# A nanobody against a DUF3139 domain-containing protein

A leucine in a loop of the target, a DUF3139 domain-containing protein, sits among side chains from the nanobody binder's CDR3 and framework. A serine and a tyrosine flank it, and nearby target strands present a largely hydrophobic surface to CDR2. All structures and binding changes described here are computational predictions, not experimental observations.

Target sequence: MHKRPLHNVLTVLGMMAVFCLGWWVWYVLNGSEAAEQRAVRAAETYVDTTYPEMELVVTDVTYLSLYDAKYYVLFASPSHVEAELWVRVTRAGDVVDDNIGDVANVSRSLDRRDAFD

Starting nanobody: QVQLQESGGGLVQAGGSLRLSCAASGYTSSIKAIAWYRQAPGKEREFVAIITRRSITWYADSVKGRFTISRDNAKNTVYLQMNSLKPEDTAVYYCAAEAEGEYGNVHYWGQGTQVTVSS

A model of the two together, with the target as the first chain:
């Protein structure tokens, strides 16, 4: 009995574990194109549902492994040209938060004042 | 390659202020964000503040309201204005950059600058 199937299986599993760990570390540091596209789609769906009146368009996406290892999807709005608008999305595609709501709330308050005049 | 040089550390009395500088050189156009971290003796390195290329900022809760991160794009320099300093702020402060390299995301670290807050 020269080679046992169990010994070969354990060797293959050990090699796979090393590659999976190396890939996971690299993925956390770099993200992936698939996760980026997922984040952009999730952020677009979120803003189209939550802030349809602002006509938000994606301008950039950035992955920050130095801080929280999340995607920052940047948006522009014709009504808020100077604002730096973002949506934060996990690698899994879950929307975490945004700063757009703060900008939208200020705009609604100003519009209410103008409407009374 | 990107090089980072911290400056502005020193000794200051509690309640005082310091401004740290992080000068970036080399392929600075590849930089996505610059952060400050600090490490006190016997403690783990902890996040202080970060500023992105688009000037979006985040702060650790322990420094929020006292520290302000800013940048001067013309000088490729990021500043950390530290006000109302406490003895607990005593640490080596490190500047770090996240940049897009040829083979993926790369982190660069400065050598650190000592900040000592006396009571």
């Amino acid at each position: 009995m020269h080679k046992r199937p169990l010994h070969n299986v354990l060797t293959v599993l050990g090699m796979m574990a090393v590659f999976c760990l190396g890939w996971w570390v690299w993925y956390v540091l770099n993200g992936s194109e698939a996760a980026e596209q997922r984040a952009v789609r999730a952020a677009e769906t979120y803003v189209d549902t939550t802030y349809p009146e602002m006509e938000l368009v994606v301008t950039d996406v950035t992955y920050l492994s130095l801080y929280d290892a999340k995607y920052y999807v940047l948006f522009a709005s014709p009504s808020h040209v100077e604002a730096e608008l973002w949506v934060r999305v996990t690698r899994a595609g879950d929307v975490v938060d945004d700063n757009i709501g703060d900008v939208a709330n200020v705009s609604r308050s100003l519009d209410r004042r103008d409407a009374f005049d | 390659q990107v090089q980072l040089q911290e400056s502005g550390g020193g000794l200051v009395q509690a309640g005082g202020s310091l401004r740290l500088s992080c000068a970036a050189s080399g392929y600075t156009s590849s930089i996505k964000a610059i952060a400050w971290y600090r490490q006190a003796p016997g403690k783990e390195r902890e996040f202080v503040a970060i500023i992105t290329r688009r000037s979006i900022t985040w702060y650790a809760d322990s420094v929020k309201g006292r520290f302000t991160i800013s940048r001067d794009n013309a000088k490729n320099t990021v500043y950390l204005q530290m006000n109302s300093l406490k003895p607990e702020d005593t640490a080596v402060y490190y500047c770090a950059a996240e940049a897009e390299g040829e083979y993926g995301n790369v982190h660069y670290w400065g050598q650190g600058t000592q900040v000592t807050v006396s009571s």

Residues are numbered sequentially along each chain, not by an antibody scheme. Every substitution is in the binder, and each step starts from the best design so far.

## Step 1: A33S/H107N

The predicted outcome of A33S/H107N is a large loss of binding. The binder's His107, in CDR3, hydrogen-bonds to target Ser65 and rests against Ser65 and Leu66, while its Ala33, in CDR1, only grazes target Leu64. The variant cannot be placed reliably on the target. Losing the histidine ring is a plausible cause, although Ser33 may contribute.

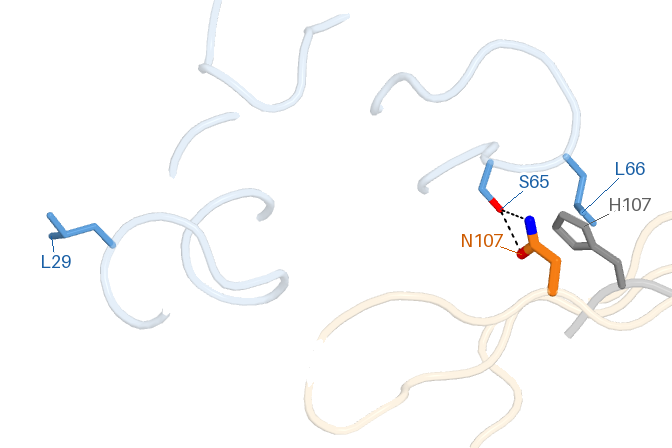
H107N near target Leu29, Ser65 and Leu66, with the old side chain gray, the new one orange and target residues blue. These views use one predicted model apiece and draw its polar contacts as dashes; some don't hold up in repeat predictions, and the text doesn't count them.

## Step 2: I50A/H107D

For I50A/H107D, predicted binding is sharply down. Alanine removes most of a CDR2 side chain that lies against target Tyr67, and aspartate replaces the histidine ring with a charge beside target Leu66. No dependable complex emerges, so poorer cover for these loop residues is only an inference.

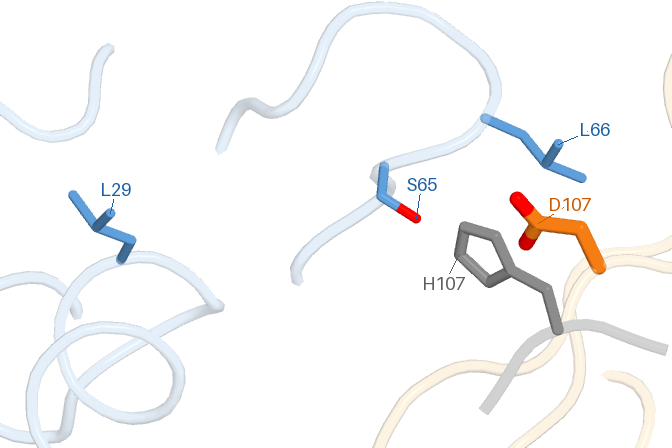
H107D near target Leu29, Ser65 and Leu66.

## Step 3: I56S/G104N

Between I56S/G104N and the best design so far, the predicted advantage goes to the existing design. The binder's Ile56, in CDR2, packs against Leu74 and Trp86 on the target strands, whereas serine only brushes target Leu74 and Glu84. Binder position 104, in CDR3, scarcely reaches target Asn30 with either residue, so lost hydrophobic packing is the likelier explanation.

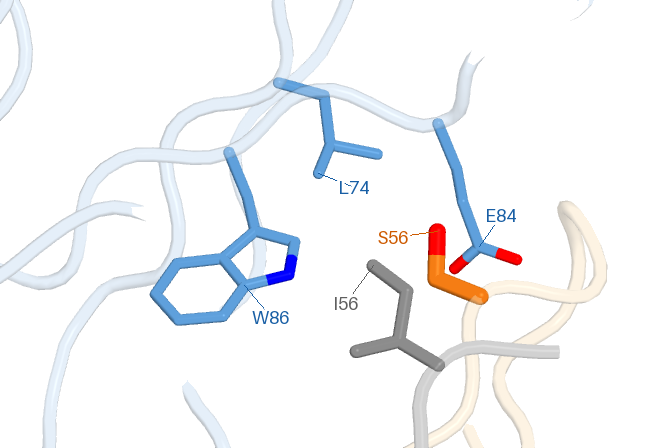
I56S with target Leu74, Glu84 and Trp86.

## Step 4: I34M/W58D

With I34M/W58D, binding is expected to stay about level. The binder's Trp58, in CDR2, contacts target Tyr67, Tyr72 and Trp86. Aspartate keeps only Tyr67 of these, but hydrogen-bonds to it and forms a salt bridge with target Arg88, while binder Ile56 reaches target Tyr72. These gains may offset the lost aromatic packing. Binder position 34, in CDR1, makes no steady contact either way. The starting design is retained.

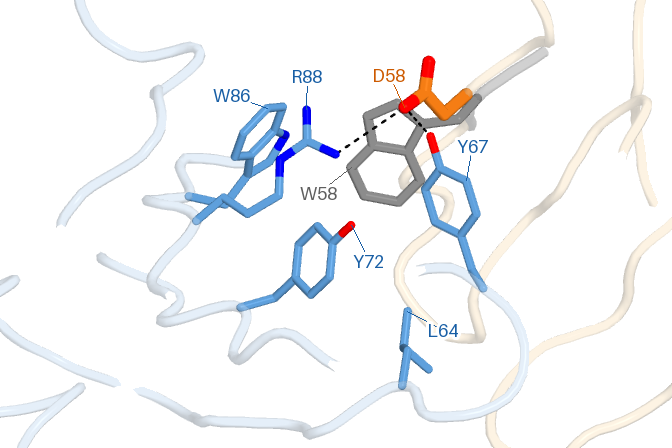
W58D with target Tyr67, Tyr72, Trp86 and Arg88.

## Step 5: E98R/G104T

The E98R/G104T variant is predicted to bind far worse. The binder's Glu98, in CDR3, lies along target Leu64, Ser65 and Leu66, hydrogen-bonding to the backbone of the last two and to the serine hydroxyl. Arginine is longer, oppositely charged and unable to accept hydrogen bonds as glutamate does. That probably matters more than the peripheral change at binder position 104, but the variant has no reliable pose to confirm it.

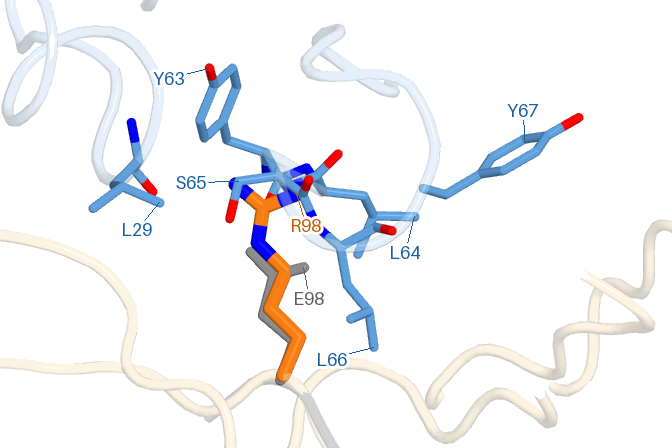
E98R laid onto the earlier pose, with target Leu64, Ser65 and Leu66.

## Step 6: E98Y/G104L

In predicted binding, E98Y/G104L falls far short of the best design so far, and its position on the target is uncertain. A rigid tyrosine ring seems unlikely to reproduce glutamate's hydrogen bonds to the target loop. Leucine in place of glycine, near target Asn30, may also restrict the shape of CDR3.

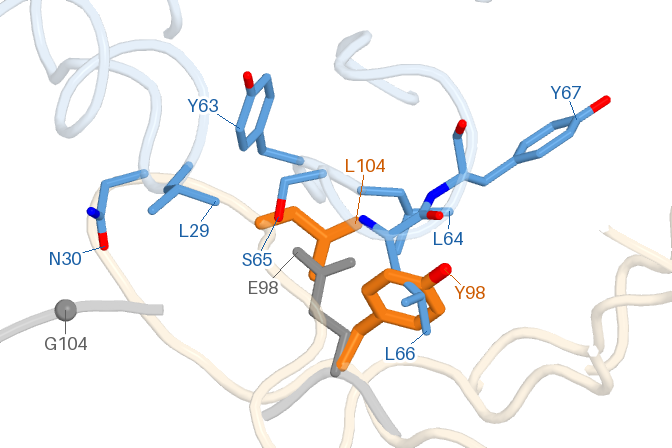
E98Y/G104L laid onto the earlier pose, with target Asn30, Leu64, Ser65 and Leu66.

## Step 7: W58L/G104N

The predicted outcome of W58L/G104N is an improvement in binding. The binder's Leu58 keeps tryptophan's contacts with target Tyr67, Tyr72 and Trp86, and its Asn104 lightly touches target Trp26 as well as Asn30. Binder Thr52 gains target Leu64 and binder Ile56 gains target Tyr72, while binder Ile50 leaves target Tyr67. The smaller leucine may let CDR2 settle more comfortably, though neither substitution is tested alone. Both are carried forward.

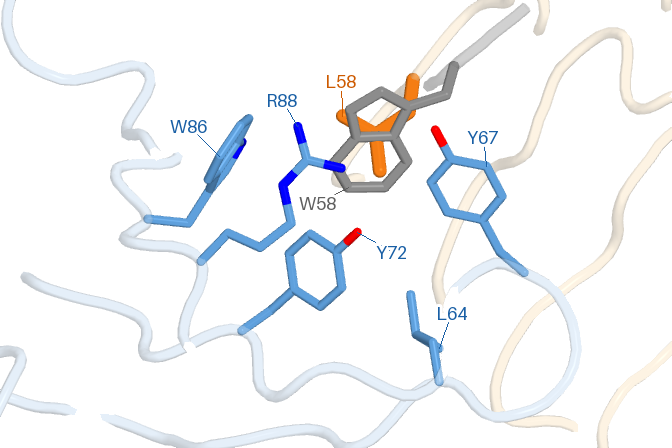
W58L with target Leu64, Tyr67, Tyr72 and Trp86.

## Step 8: A96Y/H107Y

For A96Y/H107Y, computed binding is steeply down. Both CDR3 tyrosines touch target Leu66, as their predecessors do, and binder Tyr107 keeps the hydrogen bond to target Ser65 but not the packing against it. Target Leu66, however, loses its backbone hydrogen bond to binder Tyr37 and its packing with binder Glu98. The added bulk probably crowds the leucine's pocket.

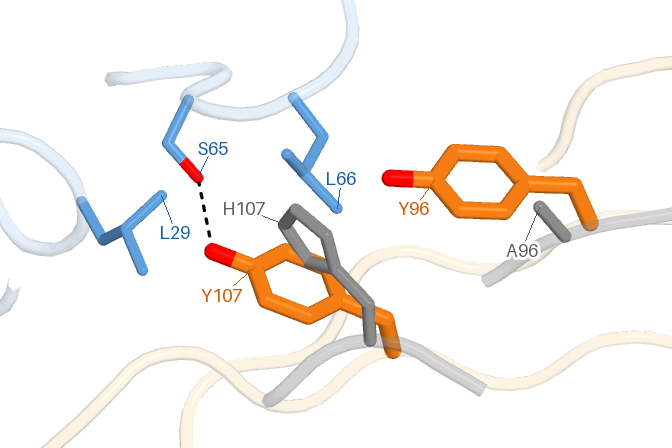
A96Y/H107Y near target Leu29, Ser65 and Leu66.

## Step 9: K32A/H107V

Against K32A/H107V, the best design so far holds a large predicted advantage. Alanine removes the hydrogen bond from the binder's Lys32, in CDR1, to the backbone of target Tyr63. Valine still meets target Leu66 but cannot hydrogen-bond to Ser65. Binder Asn105 also loses its bonds to target Leu29 and Asn30, suggesting that hydrophobic contact alone cannot replace this polar network.

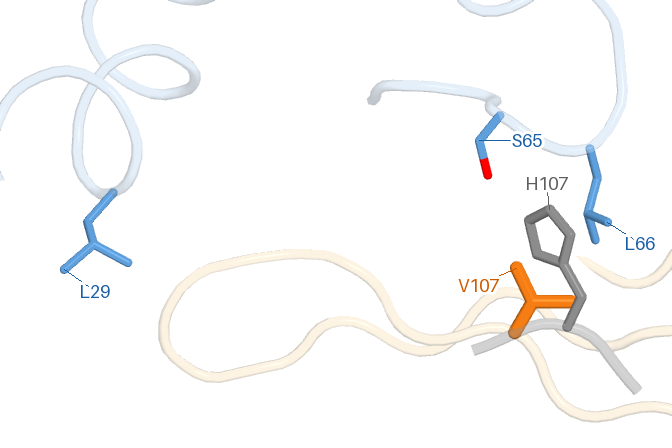
H107V near target Leu29, Ser65 and Leu66.

## Step 10: I56W/E98Q

With I56W/E98Q, binding is expected to increase. The binder's Trp56 keeps isoleucine's contacts with target Tyr72, Leu74 and Trp86, and its broad ring extends to Thr62, Leu64 and Glu84. Binder Gln98 preserves glutamate's contacts and adds a hydrogen bond to the backbone of target Tyr63, plausibly because an amide donates as well as accepts. Binder Lys32 gives up its own bond to that backbone. Either substitution could account for the gain, and both are carried forward.

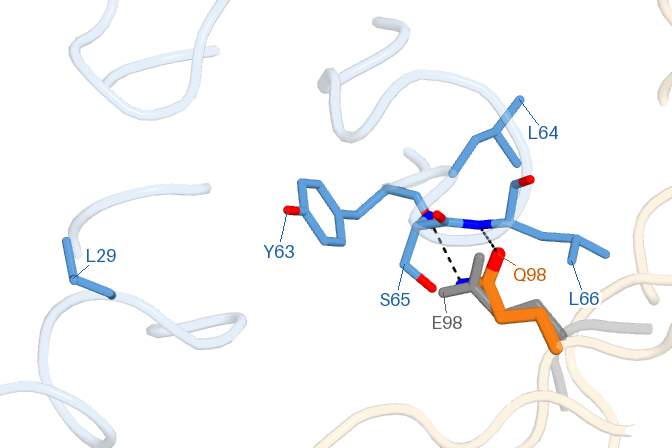
E98Q with target Tyr63, Leu64, Ser65 and Leu66.

## Step 11: L58V/Q98T

The L58V/Q98T variant is modelled as binding much worse, with no trustworthy placement on the target. Both new side chains are shorter and branch close to the backbone. Valine may fall short of target Tyr67, Tyr72 and Trp86, and threonine probably cannot span the loop backbone as glutamine does.

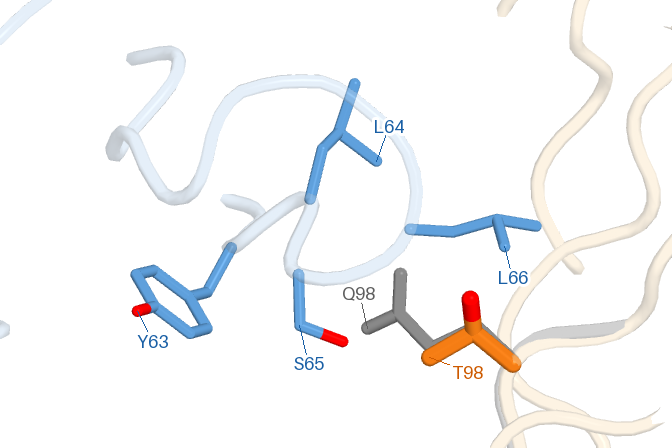
Q98T laid onto the earlier pose, with target Tyr63, Leu64, Ser65 and Leu66.

## Step 12: L58D/N105D

L58D/N105D greatly underperforms the best design so far in predicted binding. The binder's Asp58 trades leucine's packing against the target's aromatic cluster for a hydrogen bond to Tyr67, without the salt bridge seen in step 4. In CDR3, Asp105 only skims target Tyr63 and Ser65, where asparagine packs against the serine. Binder Trp56 also loses target Thr62. Reduced packing and unpaired charges may both contribute.

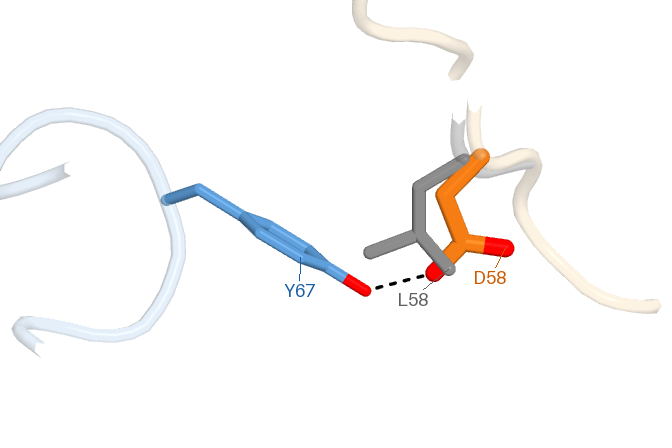
L58D beside target Tyr67, with the old binder laid onto the new pose.

## Step 13: A97V/Q98H

The computed outcome of A97V/Q98H is a large loss of binding, and the bound arrangement is unresolved. Histidine can donate and accept hydrogen bonds, but its ring probably cannot match glutamine's geometry along target Tyr63 to Leu66. The binder's Ala97 hardly touches target Leu66, so valine there could act indirectly by reshaping CDR3.

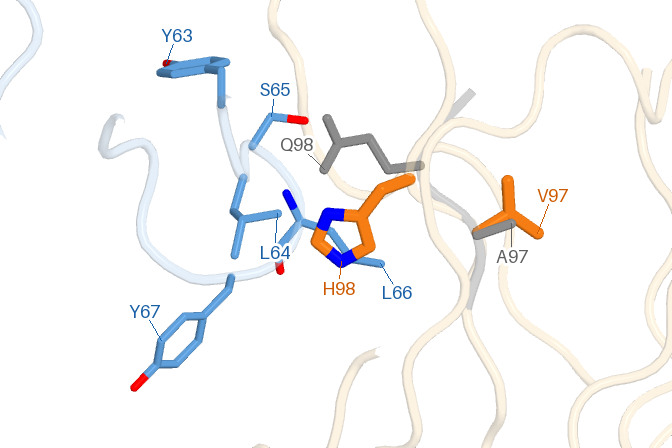
A97V/Q98H laid onto the earlier pose, with target Tyr63 through Tyr67.

## Step 14: A35V/W56L

For A35V/W56L, predicted binding is down. The binder's Leu56 retains target Tyr72 and Trp86 but gives up tryptophan's reach to Thr62, Leu64, Leu74 and Glu84. In CDR1, Val35 contacts target Leu66 as alanine does. Despite some new contacts elsewhere, the smaller footprint on the strands appears costly.

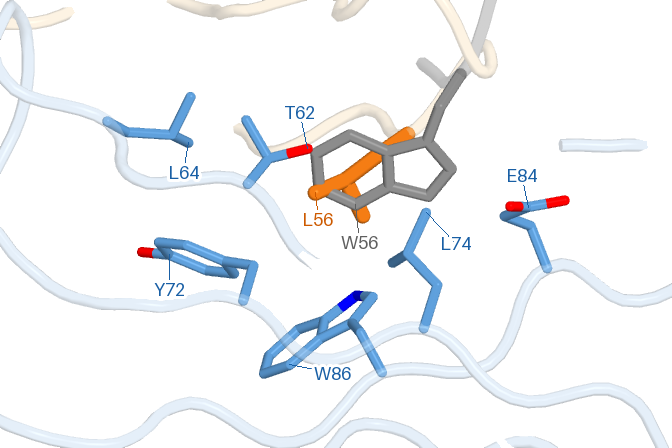
W56L with target Thr62, Leu64, Tyr72, Leu74, Glu84 and Trp86.

## Step 15: A33P/A35L

Between A33P/A35L and the best design so far, predicted binding strongly favors the existing design. The binder's Ala35 lies directly against target Leu66, so leucine may overfill that space. Its Ala33 makes only glancing contact with the same residue, but proline could distort CDR1. Without a credible pose for the variant, both explanations remain tentative.

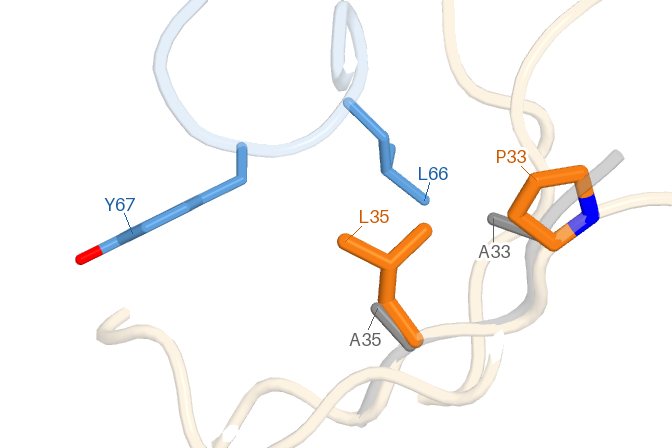
A33P/A35L laid onto the earlier pose, with target Leu66 and Tyr67.

## Step 16: L58D/Y103W

With L58D/Y103W, binding is expected to decrease greatly. The binder's Asp58 loses leucine's hold on the target's aromatic cluster and merely brushes Tyr67. In CDR3, Tyr103 packs against target Trp26 and hydrogen-bonds to it through the binder backbone, whereas tryptophan only grazes target Trp26 and Asn30. Two separate parts of the interface appear to loosen together.

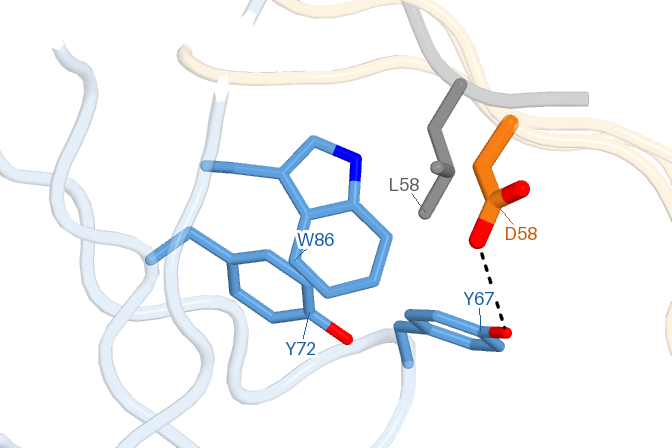
L58D with target Tyr67, Tyr72 and Trp86.

## Step 17: W56I/L58D

The W56I/L58D variant is predicted to bind worse. The binder's Ile56 gives up target Thr62, Leu64 and Glu84. Its Asp58 loses target Tyr72 and Trp86, but packs against and hydrogen-bonds to Tyr67 and pairs with Arg88. That salt bridge appears only alongside binder Ile56, here and in step 4, which may explain why the loss is milder than in steps 12 and 16.

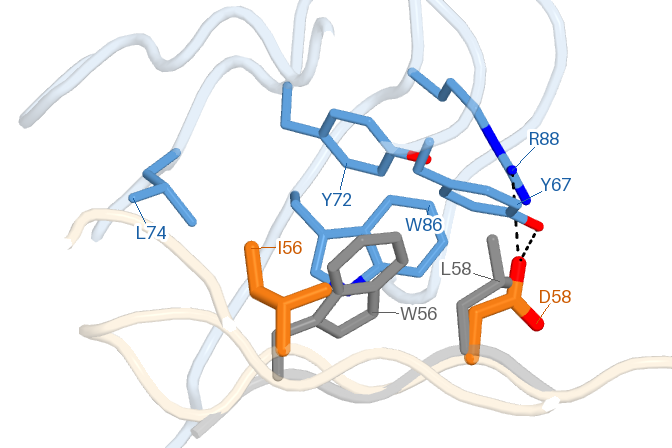
W56I/L58D with target Tyr67, Tyr72, Leu74, Trp86 and Arg88, the old binder laid onto the new pose.

## What the target wants from a binder

The best design overall comes from step 10 and carries I56W/W58L/E98Q/G104N. It is predicted to bind far better than the starting nanobody, with moderate confidence in the modelled interface.

Final nanobody: QVQLQESGGGLVQAGGSLRLSCAASGYTSSIKAIAWYRQAPGKEREFVAIITRRSWTLYADSVKGRFTISRDNAKNTVYLQMNSLKPEDTAVYYCAAQAEGEYNNVHYWGQGTQVTVSS

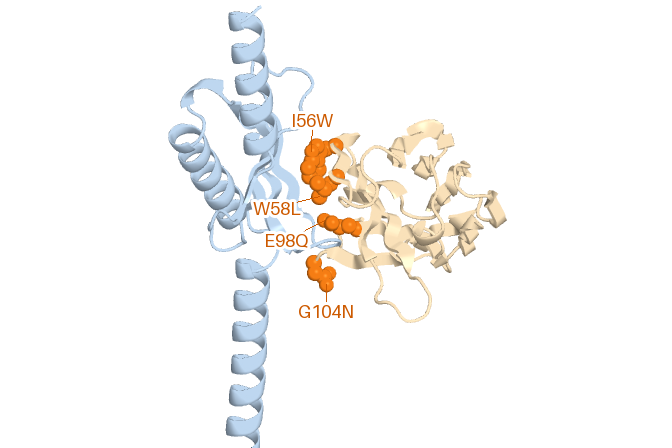
The final complex, with the target pale blue, the binder pale orange and side chains that differ from the start as orange spheres.

Because substitutions come in pairs, preferences at single positions are inferred. Along the target's Tyr63 to Leu66, the predictions favor glutamine at binder position 98 to hydrogen-bond with the backbone, with glutamate also workable. They favor His107 to bond with target Ser65 and cover Leu66, and small residues at binder positions 35 and 96 to leave room for that leucine. The binder's framework supports this arrangement, with Tyr37 bonding to the backbone of target Leu66 and Phe47 resting on target Tyr67.

Over the target's strands, the predictions favor a broad aromatic at binder position 56 beside a medium-sized hydrophobic residue at 58, best met here by tryptophan and leucine. At the helical edge of the site, binder Tyr103 and Asn104 lie against target Trp26.

The predictions disfavor arginine, tyrosine, threonine or histidine at binder position 98, every tested replacement of His107, added bulk around target Leu66, and smaller side chains at binder position 56. Aspartate at binder position 58 at best breaks even, and fares worst when it does not pair with target Arg88.